# An antibody Fv against a MarR family regulator

The target was a MarR family transcriptional regulator from Gemmatimonadota: MDQIRLREQRFDERAYLFVLSALEHSQTKLTERRHITGPELAHACRDLALQRFGVMAKVVLDHWGIRSTLDIGDIVFTLVDLGLLISQPQDSRDDFYGVFDFADAFDREYPWSTTHV

The starting binder was an antibody Fv: VH: EVQLVQSGAEVKKPGASVKVSCKASGYTFTDYVMHWVRQAPGQGLEWIGGIVPFFGIIKYRQKFQGRVTMTADTSTSTVYMELSSLRSEDTAVYYCARETVVKTGGKFDYLLDVWGQGTLVTVSS VL: DVQVTQSPSSLSASVGDRVTITCRSSQSLISSFGNNDLSWYLHKPGKAPQLLIYEASTRFSGVPDRFSGSGSGTDFTLTISSLQPEDFATYYCMQYRHGPLTFGQGTKVEIK

Folding the sequences together gives this model.
């Protein structure tokens, strides 16, 4: 974790562990192991968050600093820079831009934080 | 068998605090979100907030923000809800409820599938 | 907050009757995946609430076939096709599309 903090300070330590868990989870759903693309990993993160945290998914991710699919990409490439993940030559952070909208995927947060009773 | 067992009924005066416990058994406590819901006399059910026990991450309904505290003790598989600055309108039966996530195809649904027996909290002068 | 309103607030019926309860939401409950994020609960005096239906129409495990749900968007219905003595209870709908989770005010079903 200290090496991660030297490169990136926006995310909770558990955000990195979560992304690694999502990658492992996505491999268990495949008939054969292969490289997981940025969009596939972003969707795996979405699915894992919904499966583990249900209606609290967005609250959890927000606590960890993950507010967009591009944030997931920044986590991934920090791990690649440290040698903890391996990327393919065609992989880029831009692969994570706009894969899905957090409001659409996790809508349960916005009415709670912006609605007055 | 999955069970949620709550602490017993409480009588409190206005301005006091109450702490209700909810002990889980029969499942992996840290894998499920826990919610608190109350029912005042003659009223329907009202969601208070939820907690992710593994991380202690919480979300409270806005009207309770500043008065409610939810905690979890993973060593005893117990969730606590503390409500402070009690008023007569806080008189209610308080329930804990476990959330289960069901995935069908690419769709997710969130169920309150197991509930505690309820804890009556009475606030009277 | 999303308002969820049930109708009627109470009803009386005989064993064997068909009972219909409606639930109306102030906002659409359709998710980006197309499912309707509405559930139905049964609550008997002195007991914990019990889940009956989720995704508007899917029966929870162990729930008898006489319970069915329908509807989409903002208008939903719980139907008990042949009322049994054990069905005396208050029924609640709950929406789980929008935060915070909100319940209907309840429908009390009394058996004559």
């Amino acid at each position: 974790m200290d090496q991660i903090r030297l490169r990136e300070q926006r995310f909770d330590e558990r955000a990195y562990l979560f992304v690694l868990s999502a990658l492992e989870h996505s491999q268990t759903k495949l008939t054969e192991r292969r490289h997981i693309t940025g969009p596939e990993l972003a969707h795996a993160c979405r699915d894992l968050a919904l499966q583990r945290f249900g209606v609290m998914a967005k609250v959890v991710l927000d606590h960890w600093g993950i507010r967009s699919t591009l944030d997931i990409g920044d986590i991934v490439f920090t791990l690649v820079d440290l040698g903890l993940l391996i990327s393919q030559p065609q992989d880029s952070r831009d692969d994570f831009y706009g894969v899905f909208d957090f409001a659409d995927a996790f809508d349960r947060e916005y009415p709670w934080s912006t609605t007055h009773v | 068998e999955v069970q949620l067992v709550q602490s017993g009924a409480e009588v409190k005066k206005p301005g006091a605090s109450v702490k209700v416990s909810c002990k889980a058994s029969g499942y992996t406590f840290t894998d499920y979100v826990m919610h608190w819901v109350r029912q005042a006399p003659g009223q329907g059910l009202e969601w208070i907030g939820g907690i992710v026990p593994f991380f202690g991450i919480i979300k409270y309904r806005q009207k309770f923000q500043g008065r409610v505290t939810m905690t979890a003790d993973t060593s005893t598989s117990t969730v606590y809800m503390e409500l402070s600055s009690l008023r007569s309108e806080d008189t209610a039966v308080y329930y804990c409820a476990r959330e289960t996530v069901v995935k069908t195809g690419g769709k997710f649904d969130y169920l309150l599938d197991v509930w505690g027996q309820g804890t009556l909290v009475t606030v009277s002068s | 907050d999303v308002q969820v309103t049930q109708s009627p607030s109470s009803l009386s019926a005989s064993v064997g009757d068909r009972v219909t309860i409606t639930c109306r939401s102030s906002q659409s409950l359709i998710s980006s995946f197309g499912n309707n994020d509405l559930s139905w609960y049964l609550h008997k005096p002195g007991k914990a609430p019990q889940l009956l239906i989720y995704e508007a129409s899917t029966r929870f495990s162990g729930v008898p076939d006489r319970f069915s749900g329908s509807g989409s968007g903002t208008d939903f219905t719980l139907t008990i096709s042949s009322l049994q003595p054990e069905d005396f209870a208050t029924y609640y709908c709950m929406q789980y599309r929008h935060g915070p989770l909100t319940f209907g005010q309840g429908t009390k079903v009394e058996i004559k």

The site combined a helical surface, mainly target Arg46 to Trp64, with a stretch from Ala103 onward that ran from a helix into a loop. The heavy chain covered most of the helical surface, while the light chain met target Arg46, Asp107 and Arg108. Residues are numbered sequentially along each chain, not by an antibody scheme. All structures, and all judgments of stronger, weaker or unchanged binding, came from computation rather than measurement. Each candidate was built on the baseline, the best design up to that point, and compared with it.

## The heavy chain around target Val55 and Met56

The first candidate carried heavy-chain p.Glu99Leu in CDR-H3. The glutamate had rested against target Val55 and hydrogen-bonded to its backbone. Predicted affinity fell sharply, and the change was dropped. No reliable complex emerged, but leucine's side chain cannot form that hydrogen bond, which probably mattered.

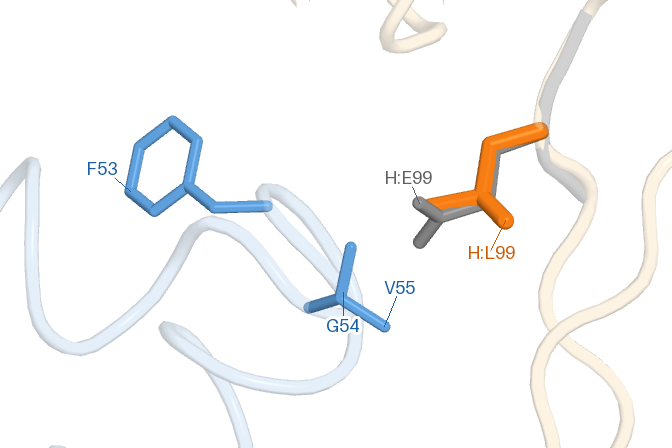
Heavy-chain p.Glu99Leu is overlaid on the earlier pose beside target Phe53, Gly54 and Val55, with the old side chain gray, the new one orange and target residues blue. The close-ups each come from a single predicted structure, whose polar contacts are dashed; the text counts only contacts that most of the models share.

Heavy-chain p.Ile57Asn altered a CDR-H2 residue that lay against target Val60 and His63. This candidate was far inferior by the score. Its placement was uncertain; a polar amide presumably made a poor substitute for isoleucine's hydrophobic surface.

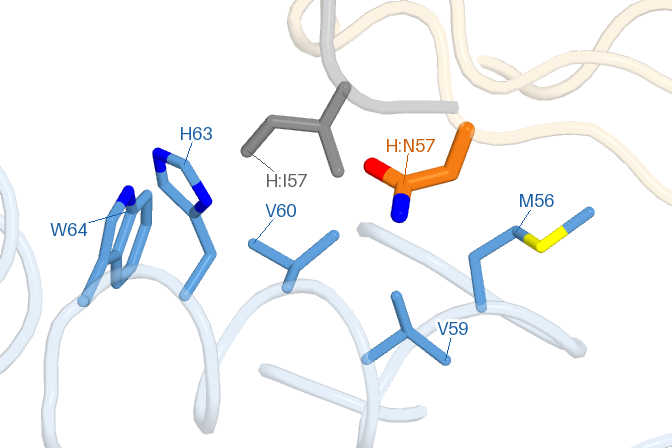
Heavy-chain p.Ile57Asn is shown with target Val59, Val60, His63 and Trp64.

In the same loop, heavy-chain p.Ile51Trp replaced a residue that only grazed target Met56. A large predicted loss followed, with no dependable binding mode. So faint a contact did not explain the result, though the bulky indole may have distorted the loop.

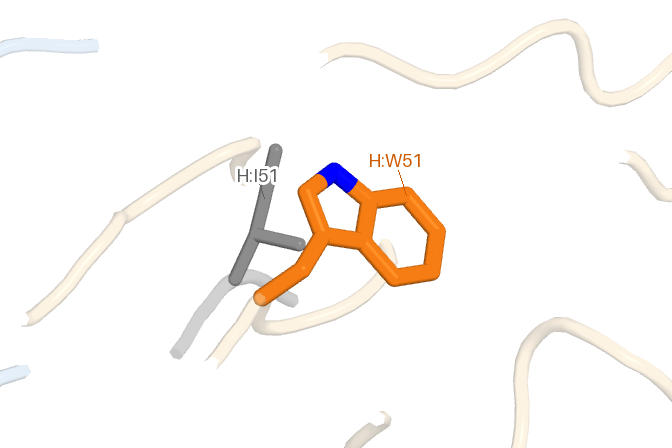
Heavy-chain p.Ile51Trp is shown with no target residue near enough to draw.

Next door, heavy-chain p.Val52Leu lengthened a side chain seated on target Phe53 and Met56. Predicted affinity fell steeply, and the starting design remained the baseline. The Fv could not be placed with confidence. Since both residues are hydrophobic, size or shape was the likely problem.

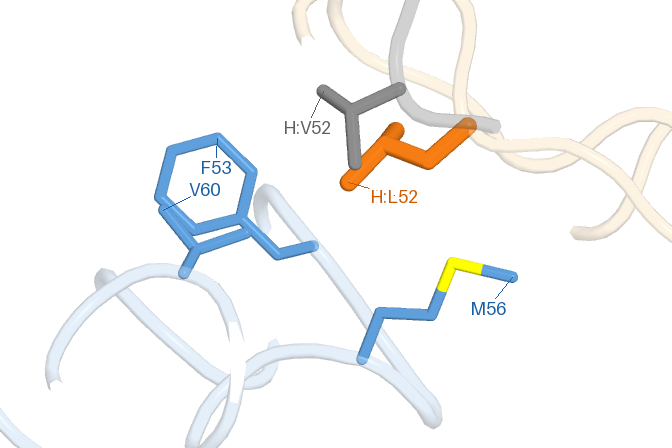
Heavy-chain p.Val52Leu appears beside target Phe53, Met56 and Val60.

## The CDR3 loops beside target Arg108

Heavy-chain p.Tyr110Phe removed the hydroxyl from a ring that touched target Gly54, Val55 and Arg108. Predicted affinity rose, and this candidate became the baseline. The ring stayed on Gly54 and Val55 but left Arg108. Light-chain Tyr96 also lost its backbone hydrogen bond to that arginine, and light-chain Arg97 lost its packing and salt bridge with target Asp107. These losses did not account for a gain, but the nonpolar patch may have suited a ring with no hydroxyl to bury.

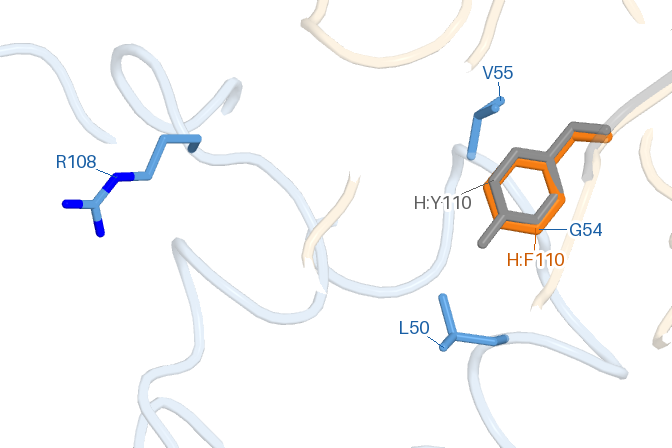
Heavy-chain p.Tyr110Phe is shown with target Leu50, Gly54, Val55 and Arg108.

Light-chain p.Gly99Ser added a small side chain in CDR-L3, where the baseline's glycine made a backbone hydrogen bond to target Asp107. The result was a predicted gain, and the change was kept. Serine contacted target Glu109 and formed a backbone-to-backbone hydrogen bond with Arg108. Light-chain Arg97 gained hydrogen bonds to the backbone of target Ala103 and Phe106. A better fit along this stretch apparently outweighed losing the contact of heavy-chain Lys59 with target Trp112 and the salt bridge from heavy-chain Lys103 to target Asp47.

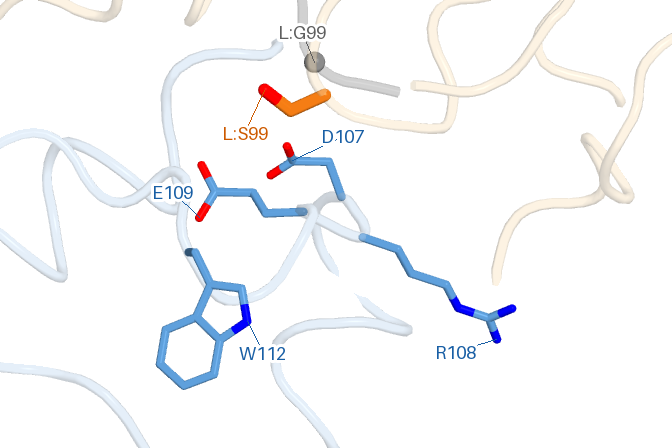
Light-chain p.Gly99Ser appears with target Asp107, Arg108, Glu109 and Trp112.

## CDR-H2 and the surrounding loops

The next candidate combined heavy-chain p.Asp31Gln and p.Gly50Met, at positions that only brushed target Arg52 and Met56, respectively. It proved far inferior by the score and was set aside. Glutamine remained peripheral, whereas methionine pressed against target Val55, Met56 and Trp112. The Fv shifted, gaining some contacts but losing others, including that of heavy-chain Phe110 with target Leu50. The added bulk may have displaced the binder, although neither change was tested alone.

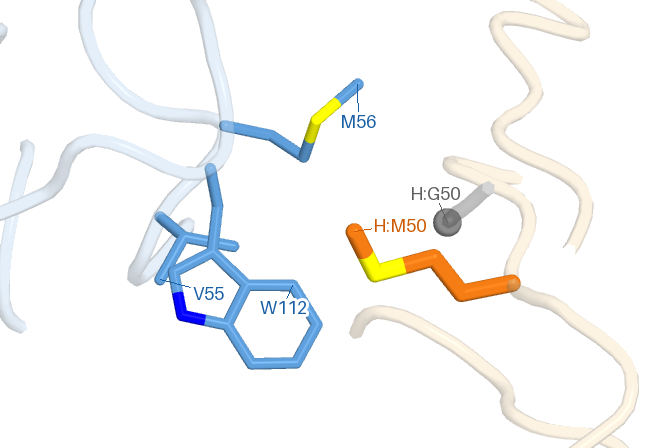
Heavy-chain p.Gly50Met is shown with target Val55, Met56 and Trp112.

Heavy-chain p.Lys59Phe replaced a lysine that lay along target Met56 and Val59 and formed a salt bridge with Glu109. The predicted loss was large, and the bound arrangement was unresolved. Lysine offers a flexible hydrocarbon stem with a charged tip, and a rigid, neutral ring probably could not fill both roles.

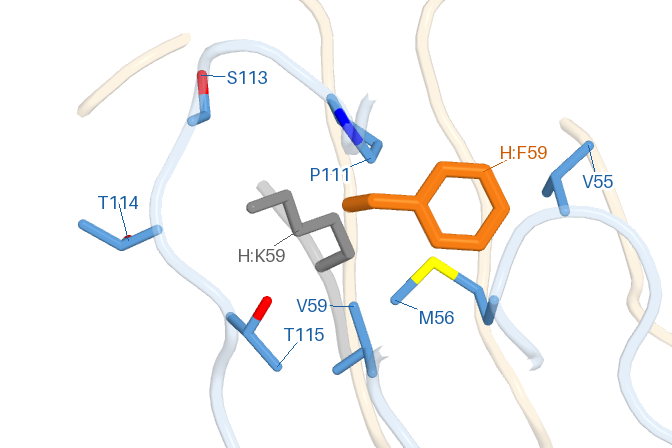
Heavy-chain p.Lys59Phe appears with target residues including Val55, Met56, Val59 and Pro111.

Heavy-chain p.Ile58Thr was paired with light-chain p.His98Phe. The isoleucine had skimmed target Met56 and Val59, and the histidine had leaned on target Arg108. Predicted affinity was essentially unchanged, so the baseline stood. Threonine stayed marginal, while phenylalanine settled against target Tyr110. Elsewhere, the salt bridge to target Asp47 returned and the hydrogen bond to Ala103 disappeared, among other exchanges that may have cancelled out.

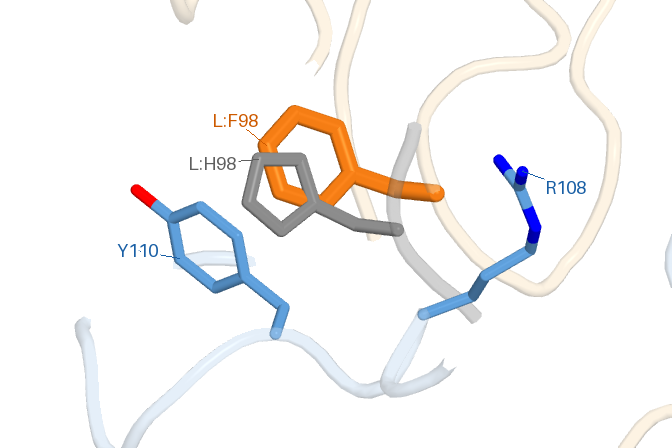
Light-chain p.His98Phe is shown beside target Arg108 and Tyr110.

In CDR-L1, light-chain p.Phe33Gln exchanged a ring resting on target Arg46 and Leu50 for an amide. Predicted affinity fell markedly. Glutamine found no lasting contact, and light-chain His98 parted from target Arg108. The leucine and the stem of Arg46 seemed to need a broad nonpolar partner.

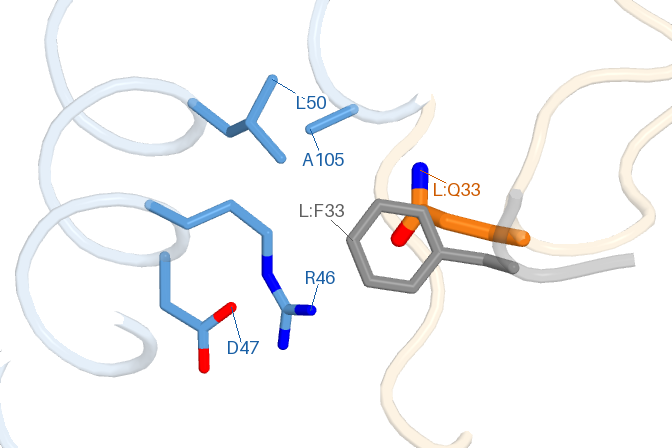
Light-chain p.Phe33Gln appears with target Arg46, Asp47, Leu50 and Ala105.

## Heavy-chain loops along the helical surface

Heavy-chain p.Phe55Ser and p.Phe108Arg were made together. The first ring had touched target Arg14, Phe53 and Trp64, and the second had covered Asp47, Leu50 and Gln51. The pair brought a large predicted loss and no trustworthy model of the complex. Lost aromatic packing was a plausible cause, but the effect could not be apportioned between the sites.

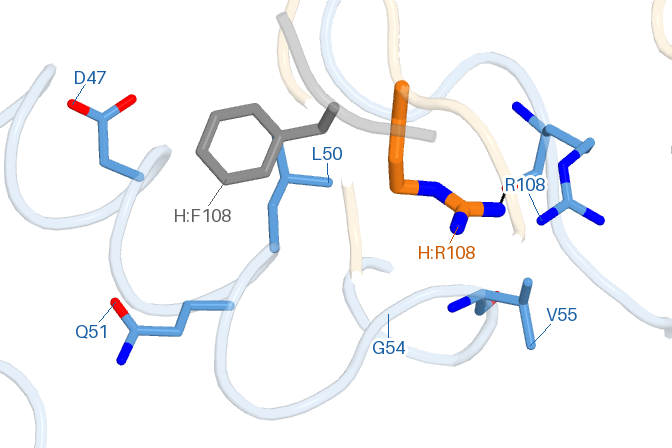
Heavy-chain p.Phe108Arg is shown with target residues including Asp47, Leu50 and Gln51.

Heavy-chain p.Phe108Lys changed only the ring over target Asp47, Leu50 and Gln51. By the score, this candidate was far inferior to the baseline. Its orientation was unsettled. With lysine as with arginine, a possible charge pair with Asp47 seemed a poor trade for a flat hydrophobic face.

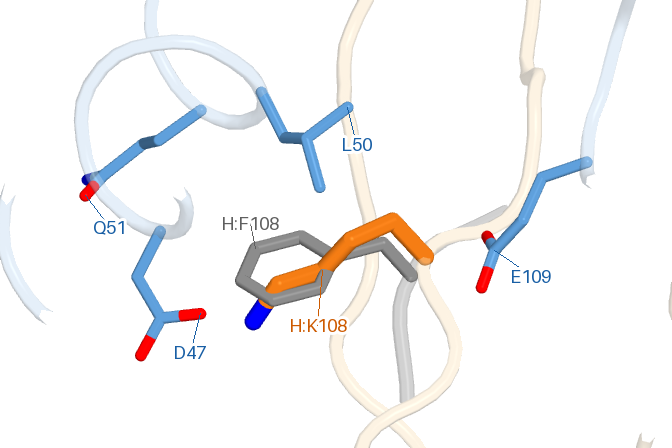
Heavy-chain p.Phe108Lys appears with target Asp47, Leu50, Gln51 and Glu109.

Heavy-chain p.Glu99Tyr replaced the glutamate that now touched target Gly54 and Val55 and still hydrogen-bonded to the Val55 backbone. Predicted affinity fell a long way, and no convincing complex was obtained. Tyrosine can form hydrogen bonds, but like leucine it probably could not reproduce the carboxylate's fit against the backbone.

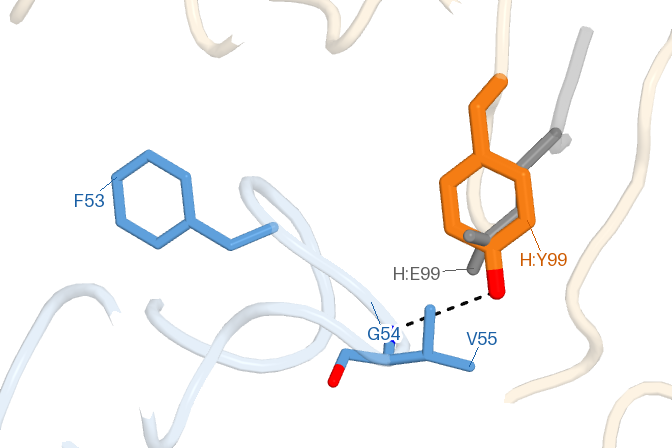
Heavy-chain p.Glu99Tyr is shown beside target Phe53, Gly54 and Val55.

Another candidate joined heavy-chain p.Ile58Thr, at the fringe of target Met56 and Val59, to heavy-chain p.Val101Thr, where valine contacted target Gln51. The predicted loss was severe, and the new contacts could not be established. The position 58 change had been tolerated in another pairing, so suspicion fell on the hydroxyl replacing a valine methyl group, though that change was not isolated.

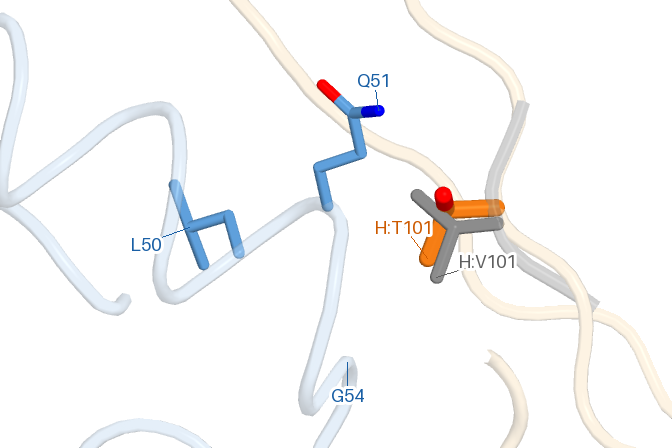
Heavy-chain p.Val101Thr appears with target Leu50, Gln51 and Gly54.

Heavy-chain p.Gly50Tyr put a ring where glycine had scarcely reached target Met56. The candidate was far inferior by the score, and the baseline again stood. No binding geometry was well supported. Together with the methionine candidate, this suggested that the position had little room for a large side chain.

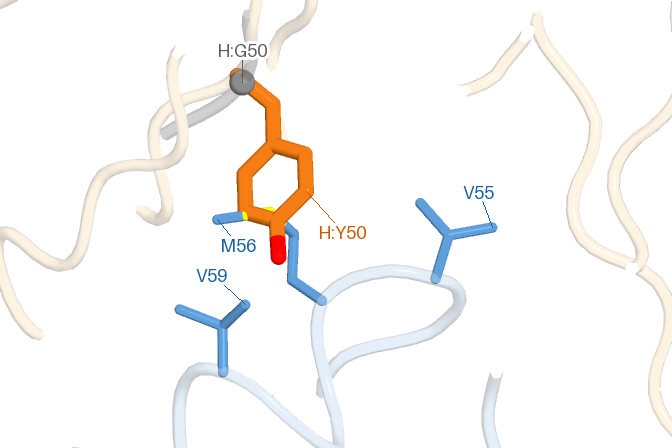
Heavy-chain p.Gly50Tyr is overlaid on the earlier pose with target Val55, Met56 and Val59.

## The CDR-H2 and CDR-L1 margins

Heavy-chain p.Ile58Thr was also combined with light-chain p.Ser32Ile. The old isoleucine had lightly touched target Met56 and Val59, while the serine had contacted target Asp104 and hydrogen-bonded to its backbone. Predicted affinity rose, and both changes were kept. Threonine remained marginal, and light-chain Ile32 lay against target Asp104 and Ala105 without the hydrogen bond. Light-chain Asp1 gained backbone hydrogen bonds with target Tyr110 and Trp112, and light-chain Gln27 bonded to that same tyrosine, while light-chain His98 left target Arg108. Added nonpolar packing and wider contact with the loop may have helped, but neither change could be credited alone.

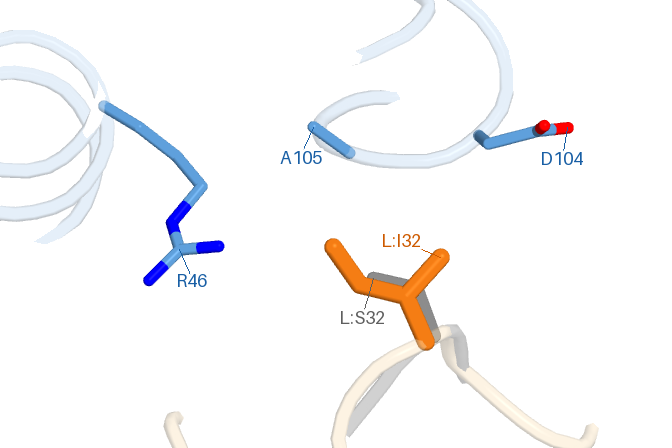
Light-chain p.Ser32Ile is shown with target Arg46, Asp104 and Ala105.

## The interface as a whole

The best design carried heavy-chain p.Ile58Thr and p.Tyr110Phe with light-chain p.Ser32Ile and p.Gly99Ser. It was far superior to the start by the score, and its interface was modelled with confidence.

Its sequence was: VH: EVQLVQSGAEVKKPGASVKVSCKASGYTFTDYVMHWVRQAPGQGLEWIGGIVPFFGITKYRQKFQGRVTMTADTSTSTVYMELSSLRSEDTAVYYCARETVVKTGGKFDFLLDVWGQGTLVTVSS VL: DVQVTQSPSSLSASVGDRVTITCRSSQSLISIFGNNDLSWYLHKPGKAPQLLIYEASTRFSGVPDRFSGSGSGTDFTLTISSLQPEDFATYYCMQYRHSPLTFGQGTKVEIK

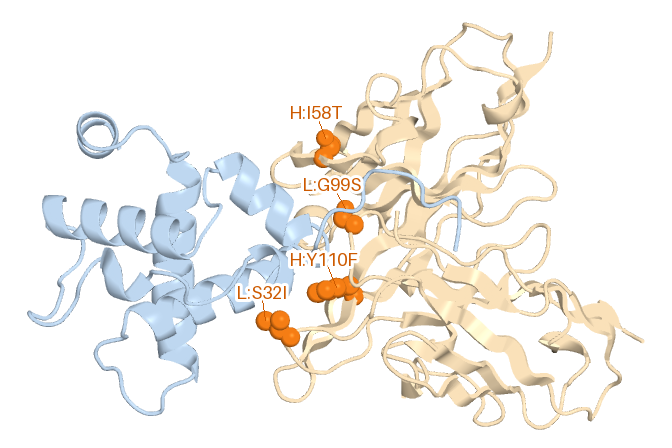
The final complex is shown with the target pale blue, the binder pale orange and side chains that differ from the start as orange spheres.

On the target's helical surface, the predictions favored closely fitted hydrophobic residues: heavy-chain Val52, Ile57, Phe108 and Phe110, and light-chain Phe33. Heavy-chain Phe55 and Val101 probably belonged with them, though both were changed only in pairs. The favored charged residues had specific partners, with heavy-chain Glu99 at the target's Val55 backbone and heavy-chain Lys59 at target Asp107 and Glu109.

Along the stretch from target Ala103, the predictions favored a small polar serine at light-chain position 99, accompanied by hydrogen bonds to the target backbone, and possibly a hydrophobic residue at light-chain position 32. They weighed against extra bulk at heavy-chain positions 50 to 52, against polar or charged replacements for the hydrophobic contacts, and against trading heavy-chain Glu99 or Lys59 for nonpolar or aromatic side chains.